Interviewer: An arginine juts from the helical site on our target, the HTH-type transcriptional regulator MhqR, amid small alanines and charged neighbors.

Target sequence: MYVDTMAEKLRVFHQIQIAHSALFRAADRRTRAMIGLTTSQFAVLFVLSQSDGQPISDIANQLSMGKSSLTGLVDRMADRGLVCRRISPQDRRVTNIYLEPEGRAVLAQGKAETKHFNQALLEPFNDCEQQVIQRFLSHLAGNADAIINPENASDEARMPPKPDKQHD

Starting minibinder: SSEEAFRFFVRYFARFYREFERARRRGASREELTALAYSYLLDFLRRASERFSSGKIIRQLASYAIEYVKELLRELEQ

Predicted structure:
């Protein structure tokens, strides 16, 4: 019996959505228990540590969140002293978000904790399998648009990423 | 408790960061800032072992502090 071809064609996308949802829920439970933050709050700290003093719209884009949802989340973080808001000197309608020293310390704790569970997630897989997983995820992240929308891709974007020569 | 240890870590390193940034703004060299960071790390580890009796909690605090200082010094190298 032939299985629905559309379901087979969407298998990668569907499986990634399922895995993402499961990881997000598990990580959110852990960060709440360990550091008293949601995964989204922790993500805000991480983004600011890479580039401090960003407007809410930039943070929202990086986190794929709605601006109103992010605004409420940032308000709660500011009430806890993890971040602060300052009006942009360049545009008075823009509020820039800054990482407070307390937020920087909370981020470091969270990074130390996540290091251990990432190792645990990969433990069932040997080194060769982990290399394939890494190559696959990197390939999707770097090439998904060119693969799905080939008519809009530049000649350089159409080239596949270089594979690991030791493993295929 | 783990919650008490967490607040102890956050309060200490928030204070350290303010002092670190003050030194940077006053023109402290990269070598001086690095020495300051390691000095605070060692002081923190000593204070943690004096304040808490659980070896597990002390090791957790050490890992948080080491991660903090590693990231701070990496930022200096950029």

How do they meet?

Designer: Binder helices 1 and 3 lie against the site, including that arginine, Arg104. All structures and binding effects here are computational predictions, not measurements. Each trial is compared with the template, the best design so far.

Interviewer: The first trial is Phe9→Leu + Tyr64→Trp + Glu67→Ile. Phe9 touches target Ala105, Tyr64 hydrogen-bonds to target Glu113, and Glu67 lies against target Ala108, Lys111 and Ala112.

Designer: It is predicted to bind far worse. No reliable arrangement emerges, and no single mutation can be blamed.

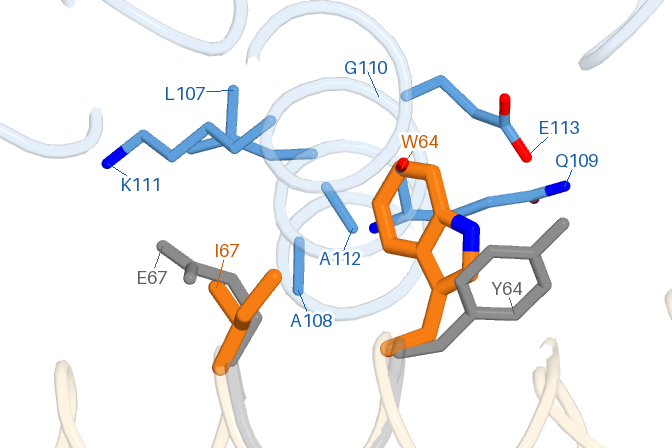
Tyr64→Trp + Glu67→Ile overlaid on the template's pose near target Gln109, Lys111 and Glu113, with old side chains gray, new ones orange and target residues blue. Each close-up shows one of several predicted models, with close polar atoms joined by dashes; some don't hold up in repeat predictions, and the text doesn't count them.

Interviewer: And Glu67→Leu alone, at that same patch?

Designer: The modelled interaction gets much weaker, and docking becomes uncertain. Leucine removes a negative charge near target Lys111 and changes shape, but the contacts don't reveal what matters.

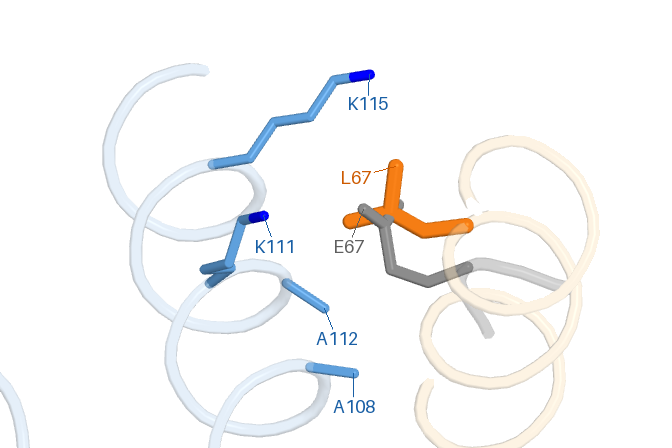
Glu67→Leu beside target Ala108, Lys111 and Ala112.

Interviewer: Next is Phe6→Leu + Tyr64→Pro + Glu75→Lys. Phe6 rests on target Ile35, Val106 and Gln109, Tyr64 bonds to target Glu113, and Glu75 forms a salt bridge with target Arg104.

Designer: That is computed to be highly unfavorable, with no dependable pose. Proline may disrupt helix 3, and lysine may repel Arg104.

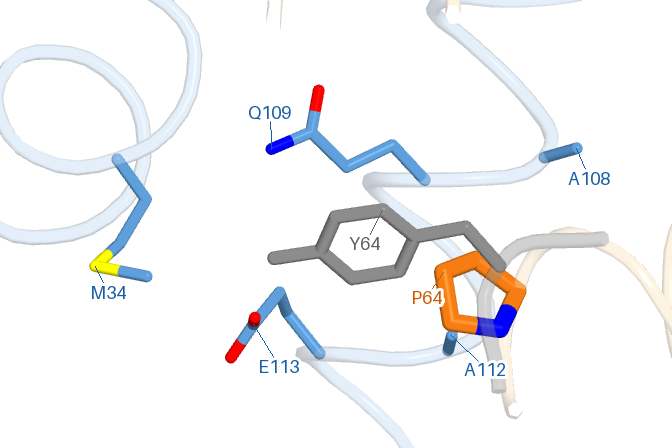
Tyr64→Pro overlaid on the template's pose near target Gln109 and Glu113.

Interviewer: What about Val10→Ala + Ala14→Phe + Glu71→Gln? Val10 contacts target Glu102 and Ala105, Ala14 meets target Pro101 and Glu102, and Glu71 pairs with target Lys111.

Designer: Expect sharply reduced affinity. The binder's placement is unresolved; possibly phenylalanine crowds Pro101, or neutral glutamine holds Lys111 less well.

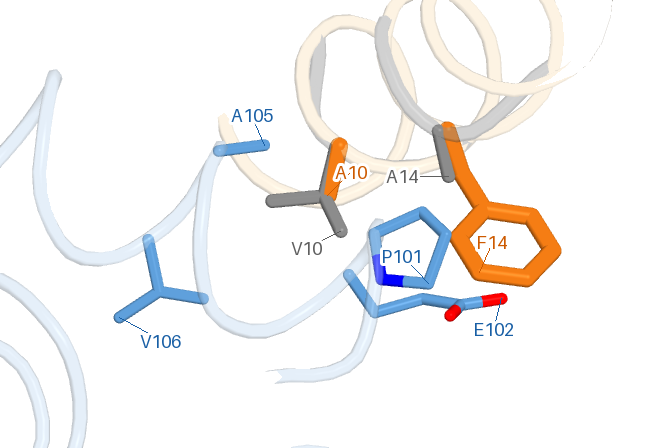
Val10→Ala + Ala14→Phe overlaid on the template's pose near target Pro101, Glu102 and Ala105.

Interviewer: Glu67→Ala shortens the side chain lying along target Ala108, Lys111 and Ala112. What happens?

Designer: It is predicted to bind worse. Ala67 makes no lasting contact, probably for lack of reach, and helix 1's new contacts with target Val106 and Gln109 don't compensate.

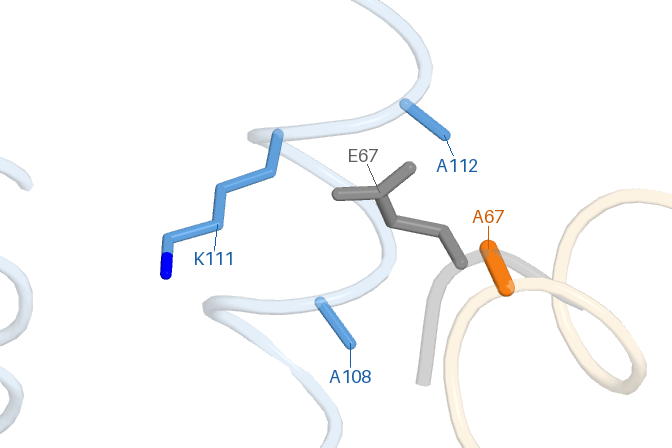
Glu67→Ala beside target Ala108, Lys111 and Ala112.

Interviewer: Tyr17 sits against target Pro101 and hydrogen-bonds to target Arg104. How does Tyr17→Met fare?

Designer: It is predicted to be severely damaging, leaving no convincing complex. Methionine has neither ring nor hydroxyl, so it likely replaces neither the flat packing nor the bond.

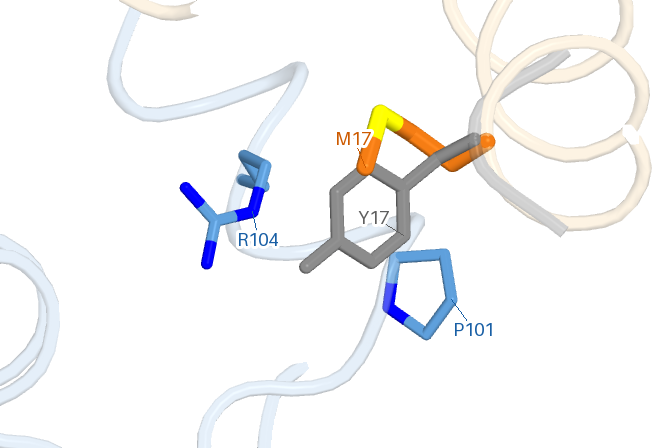
Tyr17→Met overlaid on the template's pose near target Pro101 and Arg104.

Interviewer: Consider Tyr64→Phe + Glu67→Gln + Tyr68→Phe. Tyr64 bonds to target Glu113, Glu67 touches target Lys111, and Tyr68 covers target Arg104, Ala105 and Ala108.

Designer: The modelled interaction weakens greatly, with no trustworthy pose. Phe64 cannot donate that hydrogen bond, which may contribute, though the effects are entangled.

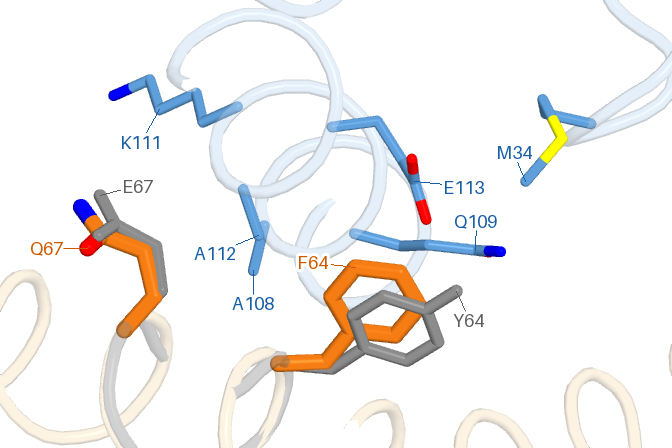
Tyr64→Phe + Glu67→Gln overlaid on the template's pose near target Lys111 and Glu113.

Interviewer: And Phe9→Val, where the ring meets target Ala105?

Designer: Predicted binding is far worse, and the binder finds no clear position. Valine may be too short to reach Ala105, and it suits helices less well.

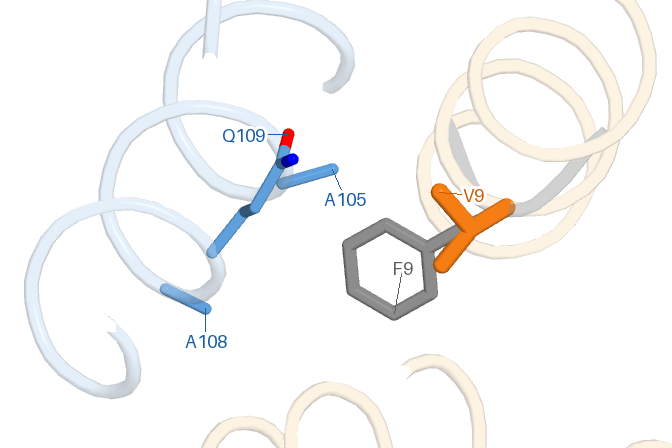
Phe9→Val overlaid on the template's pose near target Ala105.

Interviewer: What of Tyr68→Phe by itself, over target Arg104, Ala105 and Ala108?

Designer: That is predicted to be advantageous, and it enters the template. Phe68 keeps the same neighbors. The hydroxyl had no bonding partner on the target, so a nonpolar ring probably suits these alanines better.

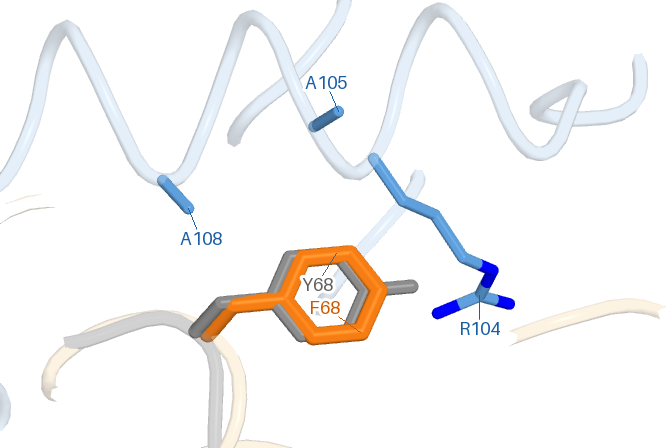
Tyr68→Phe against target Arg104, Ala105 and Ala108.

Interviewer: Now Ser2→Glu + Tyr64→Trp + Glu71→Asp. Ser2 has no stable contact, Tyr64 touches target Gln109, Ala112 and Glu113, and Glu71 pairs with target Lys111.

Designer: The combination is expected to enhance affinity, and all three carry forward. Glu2 forms a salt bridge with target Arg30 and touches target Met34. Trp64 also reaches Met34 while retaining the Glu113 hydrogen bond, and Asp71 still pairs with Lys111. The wider footprint may explain the gain, but no mutation is isolated.

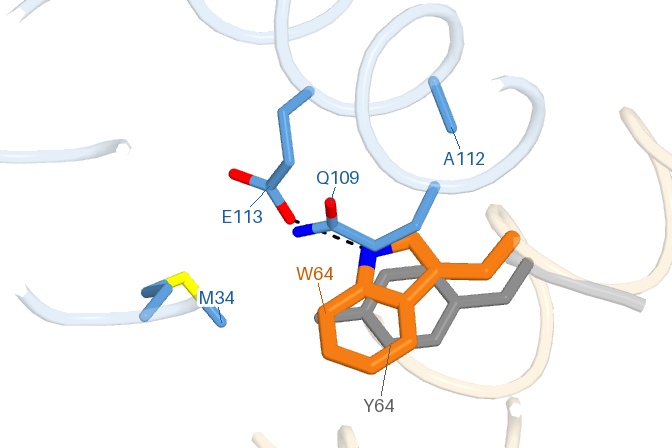
Tyr64→Trp among target Met34, Gln109 and Glu113.

Interviewer: Then Phe6→Gln + Arg18→Lys + Glu67→Asp. Phe6 rests on target Ile35, Arg18 pairs with target Glu102, and Glu67 now bridges target Lys111 and Lys115.

Designer: This is computed to be strongly unfavorable, and the pose is uncertain. The charges are preserved, so shorter reach at 18 or 67 could matter, as could the change at 6.

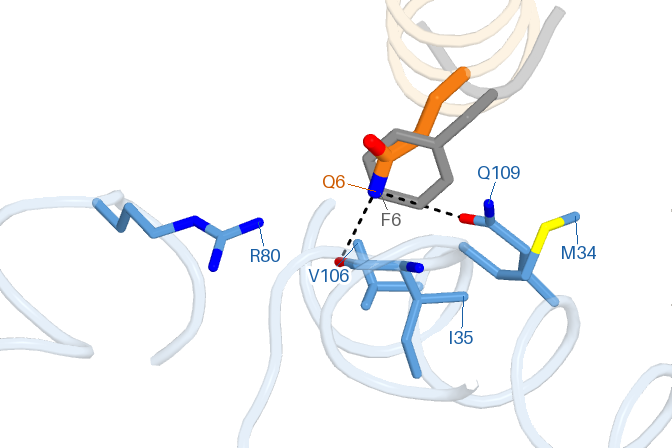
Phe6→Gln near target Ile35, Val106 and Gln109.

Interviewer: How about Phe13→Tyr + Arg18→Phe + Phe68→Ser? Phe13 grazes target Ala105, Arg18 meets target Pro101 and Glu102, and Phe68 covers the alanine patch.

Designer: The modelled interaction becomes far weaker. Tyr13 settles on target Ala105 and Ala108, and Ser68 bonds to Ala108's backbone, but Phe18 loses touch and Tyr17 leaves Pro101. The lost salt bridge and ring packing probably outweigh the additions.

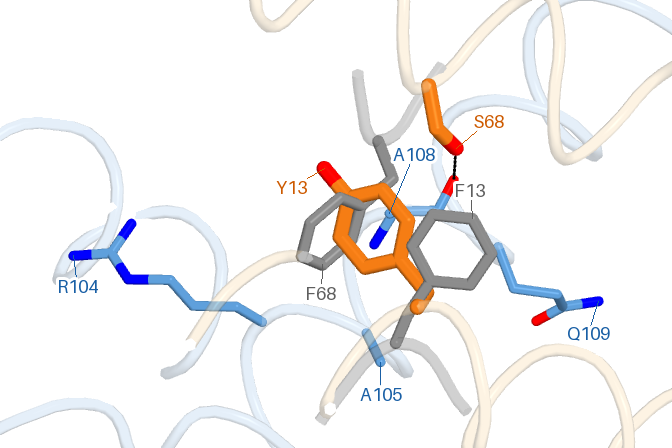
Phe13→Tyr + Phe68→Ser near target Arg104, Ala105 and Ala108.

Interviewer: Phe6→Ser replaces the ring on target Ile35, Val106 and Gln109. The result?

Designer: It is predicted to bind better and becomes the template. Ser6 still touches Ile35 and hydrogen-bonds to Gln109. Binder Gln60 now meets target Met34, though binder Lys56 nears the like-charged target Arg30. A small polar residue may allow closer seating.

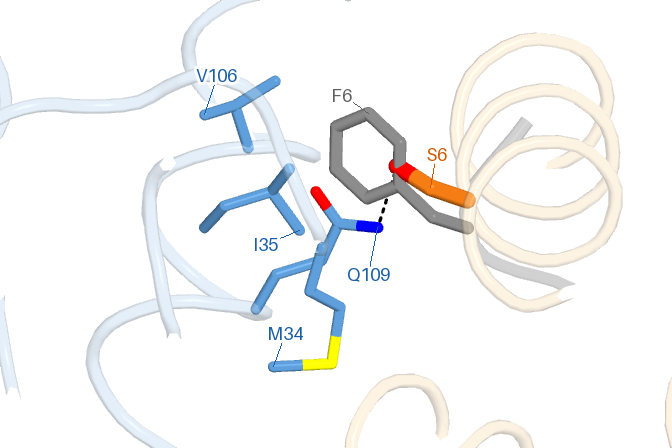
Phe6→Ser near target Ile35 and Gln109.

Interviewer: And Glu2→Ala + Gln60→Pro + Glu67→Ser? Glu2 pairs with target Arg30, Gln60 touches target Met34, and Glu67 bridges target Lys111 and Lys115.

Designer: They are predicted to be tolerated, with no real change, so the template stays. Those salt bridges vanish, Pro60 keeps Met34, and Ser67 bonds to target Ala108's backbone. That bond, plus binder Lys56 leaving Arg30, may offset the losses.

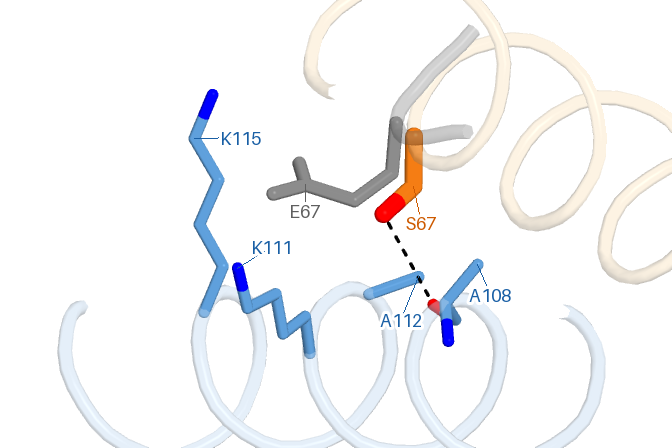
Glu67→Ser near target Ala108, Lys111 and Lys115.

Interviewer: Take Ala14→Glu + Trp64→Asp + Glu75→Ser. Ala14 adjoins target Glu102, Trp64 lies on target Met34 and bonds to Glu113, and Glu75 pairs with target Arg104.

Designer: Expected affinity drops steeply, with no credible docking. Both new acids would face target glutamates, and the tryptophan packing and Arg104 salt bridge would go. Any of these could be responsible.

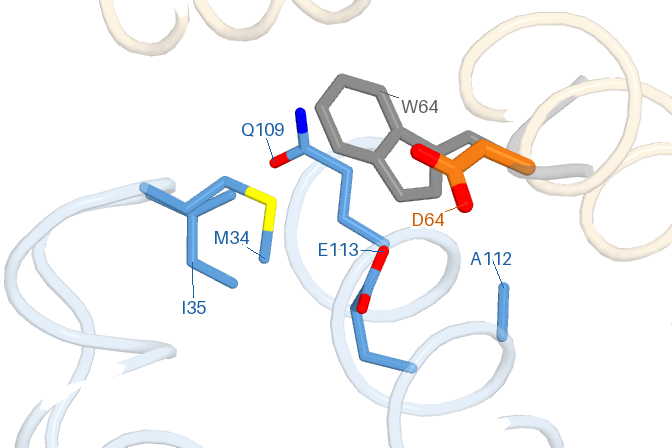
Trp64→Asp overlaid on the template's pose near target Met34 and Glu113.

Interviewer: What does Glu67→Ile do alone, replacing the bridges to target Lys111 and Lys115?

Designer: Predicted binding is about level, so the template keeps glutamate. Ile67 lies against target Ala108, Lys111 and Ala112, and binder Lys56 again leaves target Arg30. The charge seems dispensable here. Leucine's earlier result may reflect its shape or the different template; the contacts don't say.

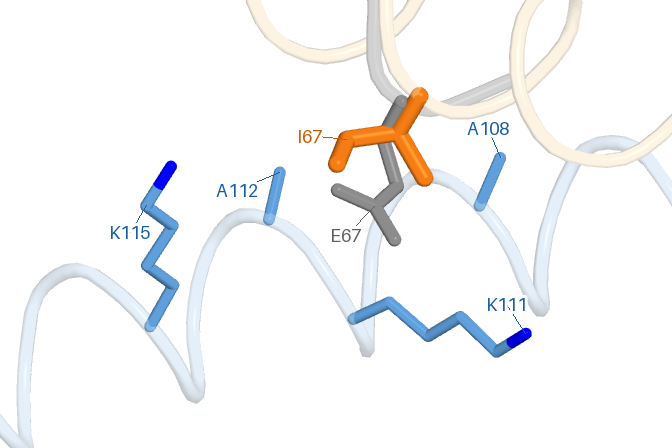
Glu67→Ile beside target Ala108, Lys111 and Ala112.

Interviewer: Which design comes out best?

Designer: The one carrying Ser2→Glu + Phe6→Ser + Tyr64→Trp + Tyr68→Phe + Glu71→Asp. It is predicted to bind far better than the start, with a confidently modelled interface.

Its sequence: SEEEASRFFVRYFARFYREFERARRRGASREELTALAYSYLLDFLRRASERFSSGKIIRQLASWAIEFVKDLLRELEQ

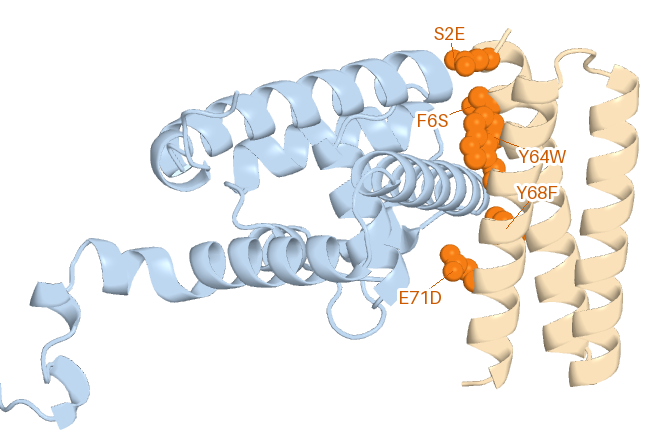
The final complex, with the target pale blue, the binder pale orange and side chains differing from the start as orange spheres.

Interviewer: So what does this target want?

Designer: The predictions favor aromatic rings over the target's Pro101, Arg104, Ala105 and Ala108: binder Phe9, Tyr17 and Phe68. Position 6 prefers small, polar serine by target Gln109, while tryptophan at 64 can both cover target Met34 and bond to Glu113.

Around these, with less direct evidence, they favor complementary charges: binder Arg18 for target Glu102, and acids at 2, 71 and 75 for target Arg30, Lys111 and Arg104. Position 67 accepts glutamate or isoleucine in the improved design.

They argue against valine at 9, methionine at 17 and, in the starting design, leucine or alanine at 67. Combined mutations also suggest avoiding bulk or acid at 14, proline or aspartate at 64, and lysine at 75.